# Mutating a nanobody against a Planctomycetota histidine kinase/HSP90-like ATPase domain-containing protein

Target: MSHHWIDPKACQSLAILVETVSCALLTQHSSPICVEVDVEPELPVPGDGEKIADLVRNMVGQAIEHMGSKGGELMITAVDSATGVELEIADSGPALEERHTTIPFAAAALGAKVRWQNCPQGGVAATVAFRPQAGASRMAA

Starting nanobody, numbered sequentially along the chain: DVQLQASGGGSVQAGGSLRLSCVASQNNRFFPVAGWYRQVPGSQRERVALILIRIAEYAGSVEGRFTISRDNAKNSIYLQMNNLKPEDSAVYYCRAEWGREYWGQGTQVTVSS

Predicted complex (target, then binder):
């Protein structure tokens, strides 16, 4: 496993954290997964970096597992709203009724809410709604 | 079985530029981590640049002078090397990871004073 220069637990950009964690997972799997990230580089990590890295690792890991050896497509997006940052991890795997989803411990530790829903075009989206950060969200927006 | 073919090396005077290319033999494959490494005789291979999905990282000695990029449609990664210095002389290797790591055969870069 290759060593990266960026420590996702220490970075300030959510985009960097997401790419670093996701690529580390993807290098460990043989599945043919095409991945896109649409997260503004300026969007700050919305809480404790270690817990957010653990959360992202778990959520992306679940998406990869559900796509299986066939692989598919993985799309990661985030928006910053008045109610906090929302991170969405969408995969092209089986419908929600055919999978087992698990809420990561890190989500509870962050006070973040996680839900899954079927995508109209097929696949499943996991949405993580982070708590608004005192002062941080106002300054980042 | 994936094979990487590196090219674009050569001789150039200090201050010059070169563009390295690395083409993977299997089309329509996404490599989540790709990069360039270099080695001078008697030294360990050092990482020069790394590219993830959109984000690139560089060794401090080349930052601002080198740019890594990829073209997934051509199954290629590139290293644009500007303002070359004699200490950049090395064999440059491309590397890609997908389930396992793959290395190119290397291309020699020689920068004269």
């Amino acid at each position: 496993m290759s060593h990266h220069w960026i420590d996702p637990k220490a970075c300030q950009s959510l985009a960097i954290l997401v790419e670093t964690v996701s690529c580390a997972l993807l290098t460990q799997h043989s599945s043919p997964i095409c991945v896109e990230v649409d997260v503004e580089p300026e969007l700050p990590v919305p809480g404790d970096g270690e817990k957010i890295a653990d959360l992202v690792r778990n959520m992306v890991g679940q998406a990869i597992e559900h796509m299986g050896s066939k692989g598919g497509e993985l799309m990661i997006t985030a928006v910053d709203s008045a109610t906090g940052v929302e991170l969405e991890i969408a995969d092209s795997g089986p419908a929600l009724e055919e999978r087992h989803t698990t809420i990561p411990f890190a989500a509870a530790a962050l006070g973040a809410k996680v839900r899954w829903q079927n995508c109209p075009q097929g696949g499943v989206a996991a949405t993580v709604a982070f708590r608004p950060q005192a002062g941080a969200s106002r300054m980042a927006a | 079985d994936v094979q990487l073919q590196a090219s674009g090396g050569g001789s150039v005077q200090a201050g010059g530029s070169l563009r390295l290319s690395c083409v993977a033999s299997q089309n329509n494959r996404f490599f989540p981590v790709a990069g360039w490494y270099r080695q001078v005789p008697g030294s360990q291979r050092e990482r020069v640049a790394l590219i993830l999905i959109r984000i690139a990282e560089y060794a401090g000695s080349v930052e601002g002078r080198f740019t890594i990029s990829r073209d997934n449609a051509k199954n290629s990664i590139y290293l644009q090397m500007n303002n070359l210095k004699p200490e950049d002389s090395a064999v440059y290797y491309c590397r890609a990871e997908w389930g396992r790591e793959y290395w190119g055969q290397g291309t020699q870069v020689t920068v004269s004073s």

All structures and binding effects here are computed, not measured.

## I to E at position 55

Is this mutant likely to gain or lose affinity?

Result: It is predicted to lose a great deal.

In the starting design, our first parent sequence, CDR2 residue I55 rests against I16 and E19 on a target helix and hydrogen-bonds to E19 through its backbone. The mutant has no reliable pose. Glutamate probably fails by replacing a hydrophobic contact with a negative charge beside another.

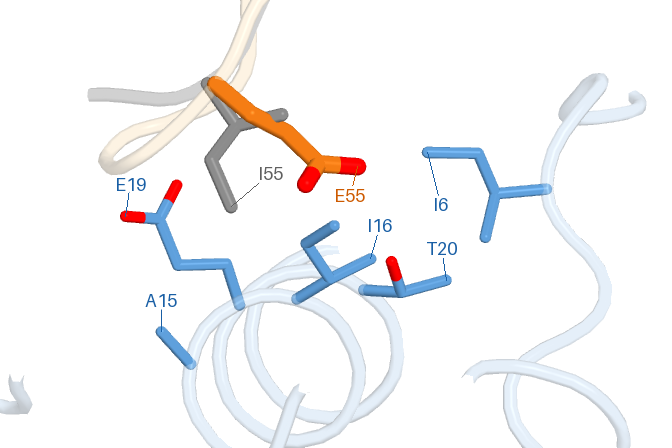
I to E at position 55, overlaid on the parent's pose, with the old side chain gray, the new one orange and target residues, including I16 and E19, blue. These views use one predicted model apiece and draw its polar contacts as dashes; the discussion ignores those that don't recur across predictions.

## L to R at position 52

Does the binder hold on any differently with arginine here?

Result: Yes, its predicted hold is far weaker.

L52, also in CDR2, lies against the target's E19 and C23. Arginine might seem a natural partner for E19, but no convincing complex emerges. A long, charged side chain may not fit where leucine sits snugly on the helix.

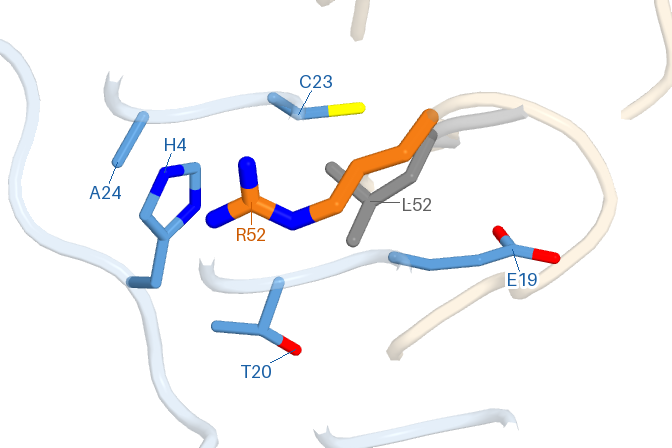
L to R at position 52, overlaid on the parent's pose near target E19, T20 and C23.

## I to A at position 53

Is this mutation beneficial, detrimental or neutral?

Result: Strongly detrimental, by prediction.

CDR2's I53 spans the target's helix (E19, C23) and strand (V35, V37), with a backbone hydrogen bond to E19. The alanine mutant cannot be placed with confidence. Its methyl group is probably too small to bridge those surfaces.

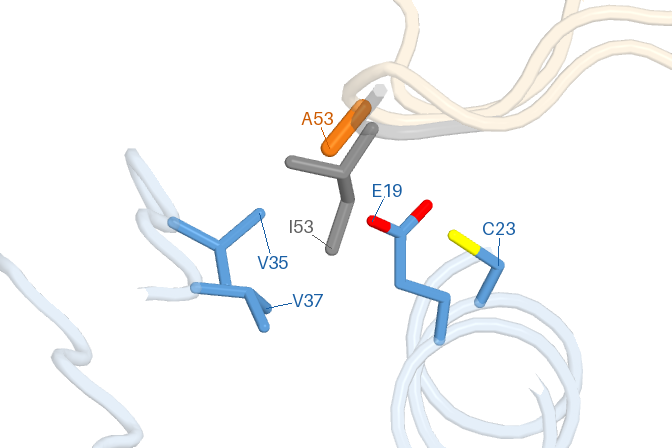
I to A at position 53, overlaid on the parent's pose among target E19, C23, V35 and V37.

## F to L at position 30

Does binding go up, go down or stay flat?

Result: Predicted binding is about flat.

F30 in CDR1 touches V35 on the target strand, while leucine touches neighboring C34 instead. One hydrophobic contact seems to substitute for another, so the ring looks dispensable. The parent sequence keeps F30.

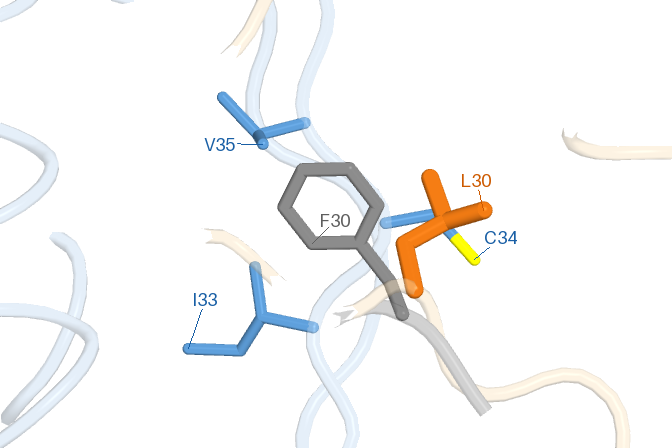
F to L at position 30, beside target I33, C34 and V35.

## L to K at position 52

Is binding preserved, improved or reduced?

Result: Greatly reduced, according to the prediction.

Lysine is slimmer than arginine, yet it too yields no dependable pose in place of leucine's contacts with target E19 and C23. The nearby acid apparently cannot compensate for putting a charge at this packing site.

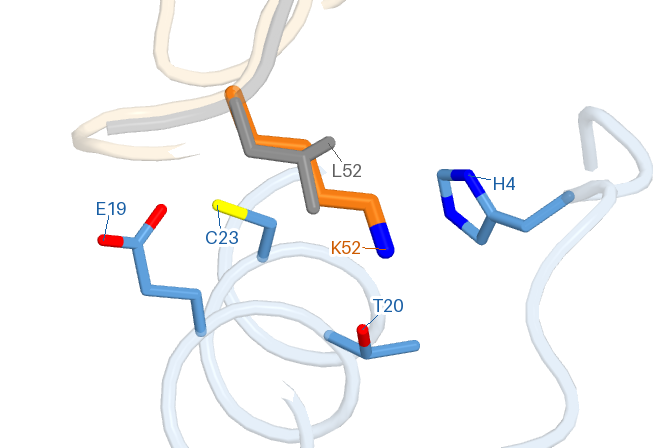
L to K at position 52, overlaid on the parent's pose near target E19, T20 and C23.

## R to V at position 95

Should we expect a gain or a loss of affinity?

Result: Likely neither; predicted affinity holds.

Neither arginine nor valine makes a consistent target contact from this CDR3 position, which may be why such a large chemical change matters so little. R95 stays.

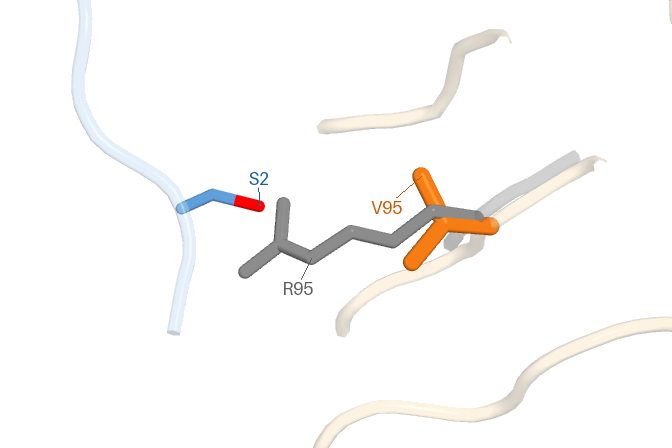
R to V at position 95, with target S2.

## L to G at position 52

Does swapping in glycine change the binder's grip?

Result: Yes, the computed grip is much weaker.

Glycine removes the side chain that meets target E19 and C23, and the pose becomes uncertain. With arginine and lysine also failing, avoiding charge is evidently not enough: the site seems to need leucine's hydrophobic bulk.

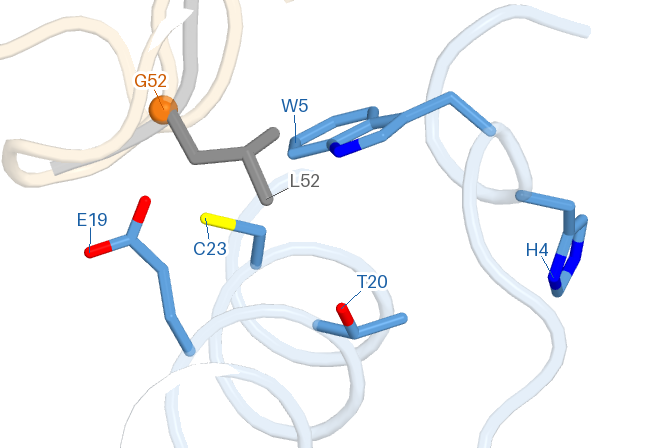
L to G at position 52, near target E19, T20 and C23.

## P to V at position 32

Would you label this mutation beneficial, detrimental or neutral?

Result: Roughly neutral, as modelled.

The binder's P32, in CDR1, sits on target C23, L26 and T27. Valine keeps C23 and L26, suggesting that another compact, nonpolar residue can serve.

Elsewhere, binder E97 picks up target H3, and binder W98 loses its packing on target S31. Binder R54 gives up its salt bridge to E19 and its hydrogen bond to the V39 backbone, with little net effect. Proline stays.

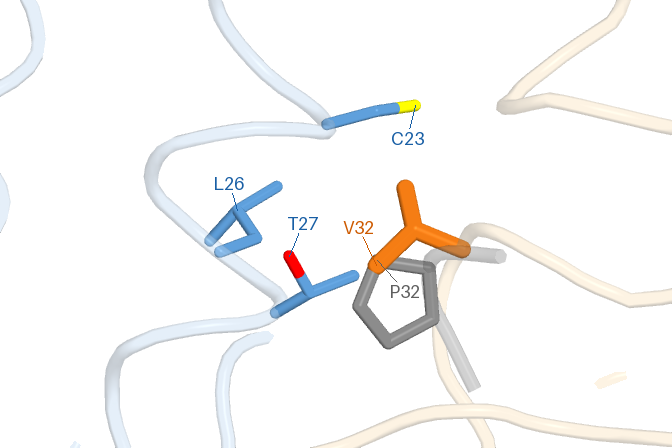
P to V at position 32, against target C23, L26 and T27.

## R to W at position 54

Up, down or flat: where does binding go?

Result: Sharply down, in the prediction.

CDR2's R54 forms a backbone hydrogen bond and a salt bridge with target E19, leans on V37 and hydrogen-bonds to the V39 backbone. Tryptophan gives no trustworthy pose. A rigid, uncharged ring probably suits this acidic area poorly, although the previous mutant suggests that the E19 salt bridge itself is expendable.

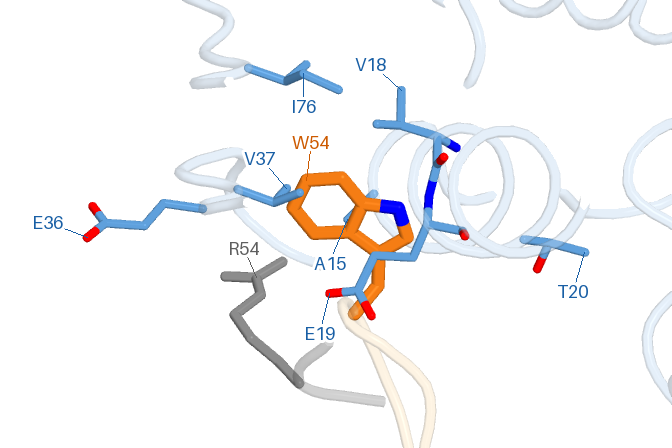
R to W at position 54, overlaid on the parent's pose near target E19, E36 and V37.

## G to K at position 99

Does this mutation preserve, improve or reduce binding?

Result: It improves predicted binding.

G99 in CDR3 makes a backbone-to-backbone hydrogen bond with target T27. Lysine retains it, packs against target Q28 and hydrogen-bonds to target S30. The added reach to the helix end and following loop plausibly explains the gain.

Meanwhile, binder R54 switches its salt bridge from E19 to D38, and binder V33 and W98 lose packing on target T27 and S31, respectively. K99 joins the parent sequence.

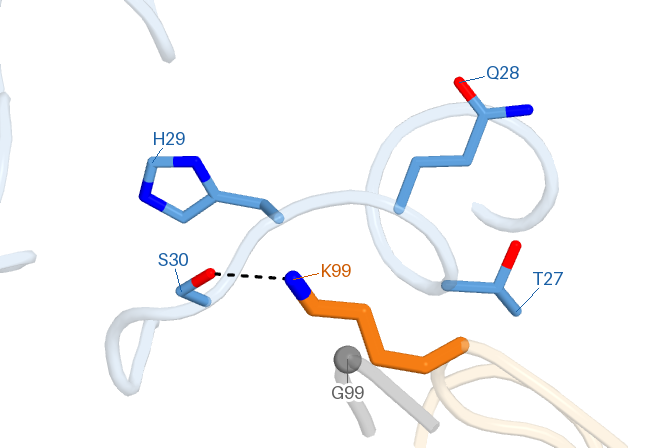
G to K at position 99, beside target T27, Q28, H29 and S30.

## W to R at position 98

Is affinity likely to rise or fall?

Result: It is expected to fall.

In the new parent, CDR3's W98 lies against target T27 and S30 and hydrogen-bonds to the H29 backbone. Arginine bonds to the backbones of H29 and S31 and still touches S30, but loses T27. Binder K99 gains contact with H29, while R54 loses its D38 salt bridge. Extra hydrogen bonding seems a poor substitute for tryptophan's broad ring.

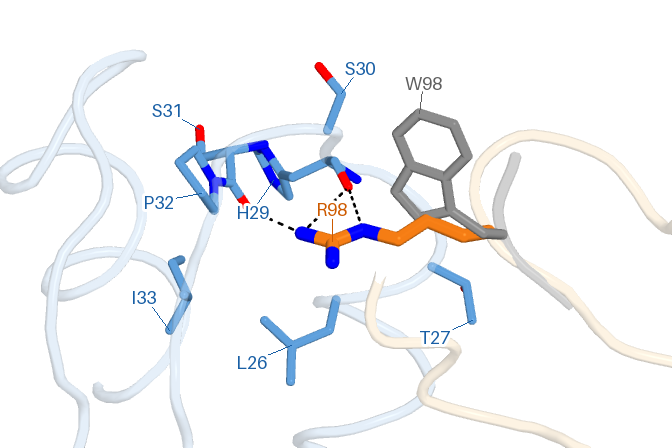
W to R at position 98, with target T27, H29, S30 and S31.

## P to S at position 32

Does the binder hold on differently with serine?

Result: Yes, it is predicted to lose hold.

The binder's P32 now contacts target L26 and T27. Serine touches C23 and T27 and hydrogen-bonds to T27, leaving L26 to binder F30. Since valine was tolerated in the earlier parent, this spot probably values nonpolar contact over a new hydrogen bond.

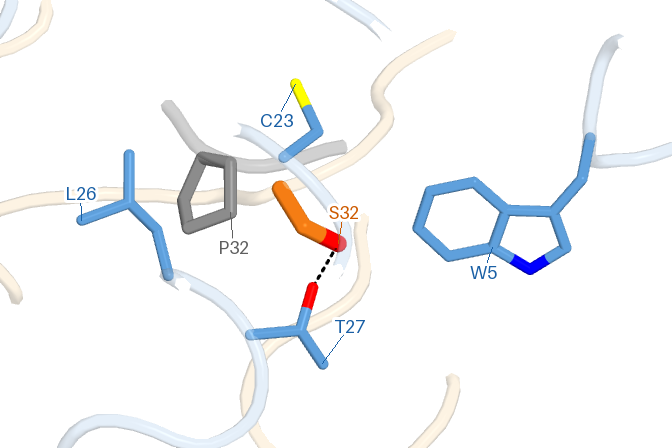
P to S at position 32, against target C23, L26 and T27.

## R to Y at position 54

Beneficial, detrimental or neutral?

Result: Detrimental, as computed.

The parent's R54 pairs with target D38 and hydrogen-bonds through its backbone to E19, as well as to the backbone of V37. With tyrosine, the binder adopts a different pose, where Y54 touches target Q117 and A125 and makes hydrogen bonds involving E88 and N118. Both aromatic replacements suggest that flexible, positive arginine helps anchor the original pose.

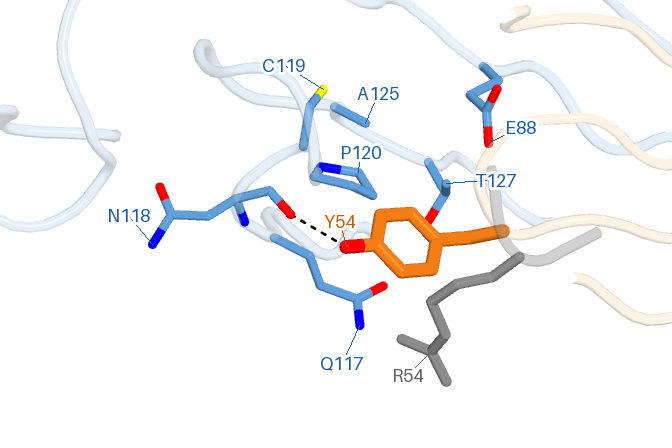
R to Y at position 54, with the parent overlaid on the new pose near target E88, Q117, N118 and A125.

## E to R at position 97

Does binding move up, move down or stay flat?

Result: Modelled binding goes far down.

E97 in CDR3 rests on target T27, and reversing its charge leaves no credible pose. That modest contact does not explain so large a loss. A bulkier, positive residue close to the binder's R95 and K99 might disturb the loop.

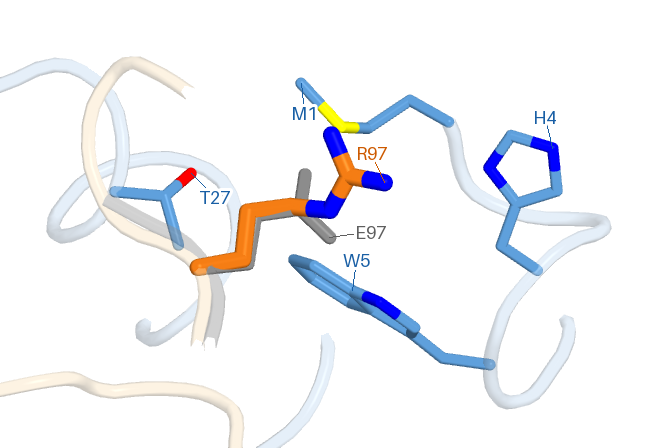
E to R at position 97, overlaid on the parent's pose near target H4, W5 and T27.

## I to V at position 55

Is binding preserved, improved or reduced with valine?

Result: Improved, by prediction.

Valine keeps isoleucine's packing on target I16 and E19 and its backbone hydrogen bond to E19, so the contacts do not explain the gain. Unlike glutamate, it remains hydrophobic, and its smaller size may fit more easily. V55 joins K99 in the parent sequence.

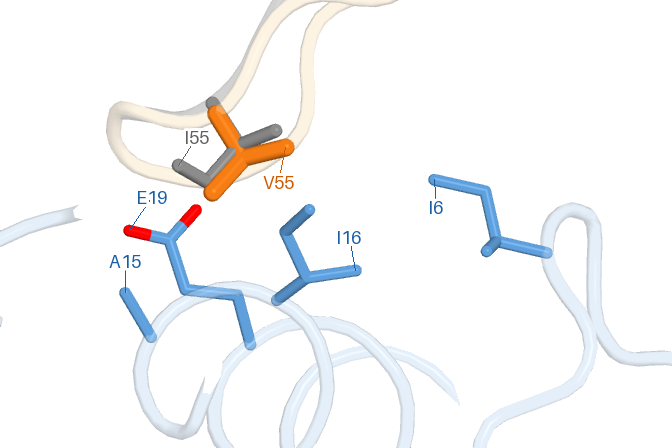
I to V at position 55, beside target I16 and E19.

## W to R at position 98, with V55 in place

Is this mutant likely to gain or lose affinity?

Result: It is predicted to lose affinity.

Here W98 covers target T27, S30 and S31 and hydrogen-bonds to the H29 backbone. Arginine bonds to the H29 and S31 backbones but loses all that packing. Binder K99 gains target Q28, while binder V33 and E97 lose contact with target W5. Again, the ring's surface appears to matter.

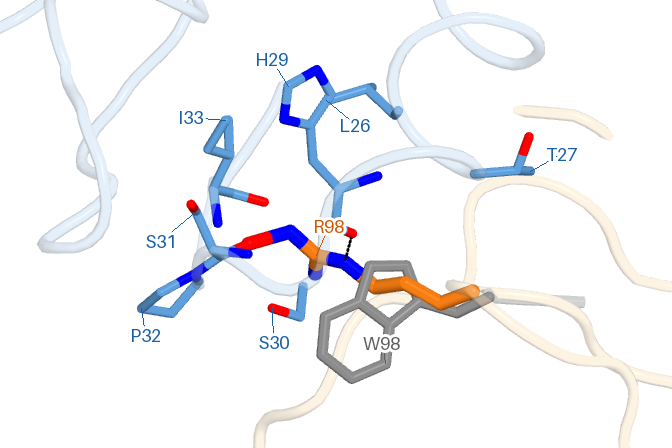
W to R at position 98 in the V55 parent, with target T27, H29, S30 and S31.

## N to L at position 28

Does leucine change how the binder holds on?

Result: Yes, it is predicted to hold on better.

N28 in CDR1 only grazes the target's P32, and leucine makes no lasting contact, so the benefit is probably indirect. Binder F30 shifts from target V35 to target P32, I33 and C34, hinting at a resettled loop. Binder L50 and L52 lose contact with target I6 and T20, respectively. L28 is carried forward.

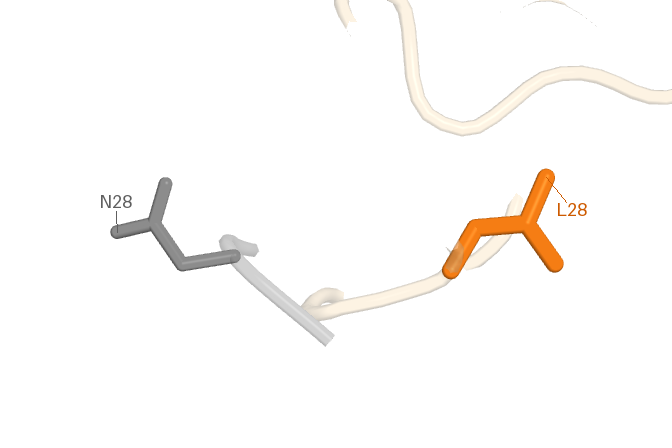
N to L at position 28, with the parent overlaid on the new pose and no target residue close enough to draw.

## What this target wants from a binder

The best design combines L28, V55 and K99. It is predicted to bind far better than the starting nanobody, with a confidently modelled interface.

Final sequence: DVQLQASGGGSVQAGGSLRLSCVASQNLRFFPVAGWYRQVPGSQRERVALILIRVAEYAGSVEGRFTISRDNAKNSIYLQMNNLKPEDSAVYYCRAEWKREYWGQGTQVTVSS

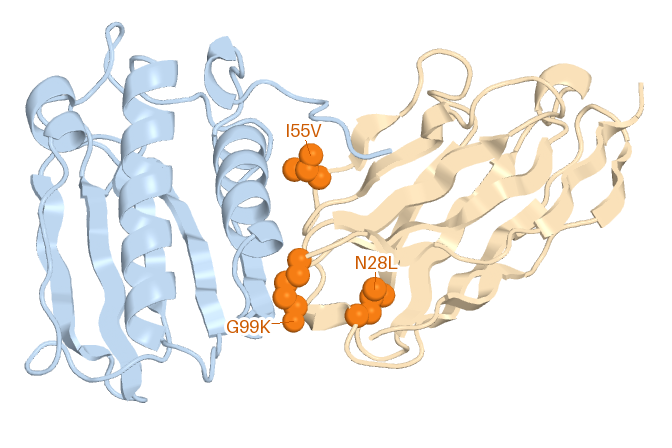
The final complex, with the target pale blue, the binder pale orange and the side chains that differ from the start as orange spheres.

The predictions favor a hydrophobic CDR2 along the target helix: leucine at 52 against E19 and C23, isoleucine at 53 reaching V35 and V37, and valine at 55 beside I16. Backbone hydrogen bonds from binder positions 53 to 55 engage target E19, while arginine at 54 pairs with target D38.

In CDR3, they favor glutamate at 97, tryptophan at 98 and lysine at 99, gathered around target T27 and the following loop. In CDR1, position 32 suits a compact nonpolar residue, position 30 accepts phenylalanine or leucine, and leucine at 28 seems to help indirectly.

They disfavor positive charge or glycine at 52, alanine at 53, aromatic rings at 54, glutamate at 55, serine at 32, and arginine at 97 or 98. Across these models, keeping the existing packing generally matters more than trading it for a new polar contact.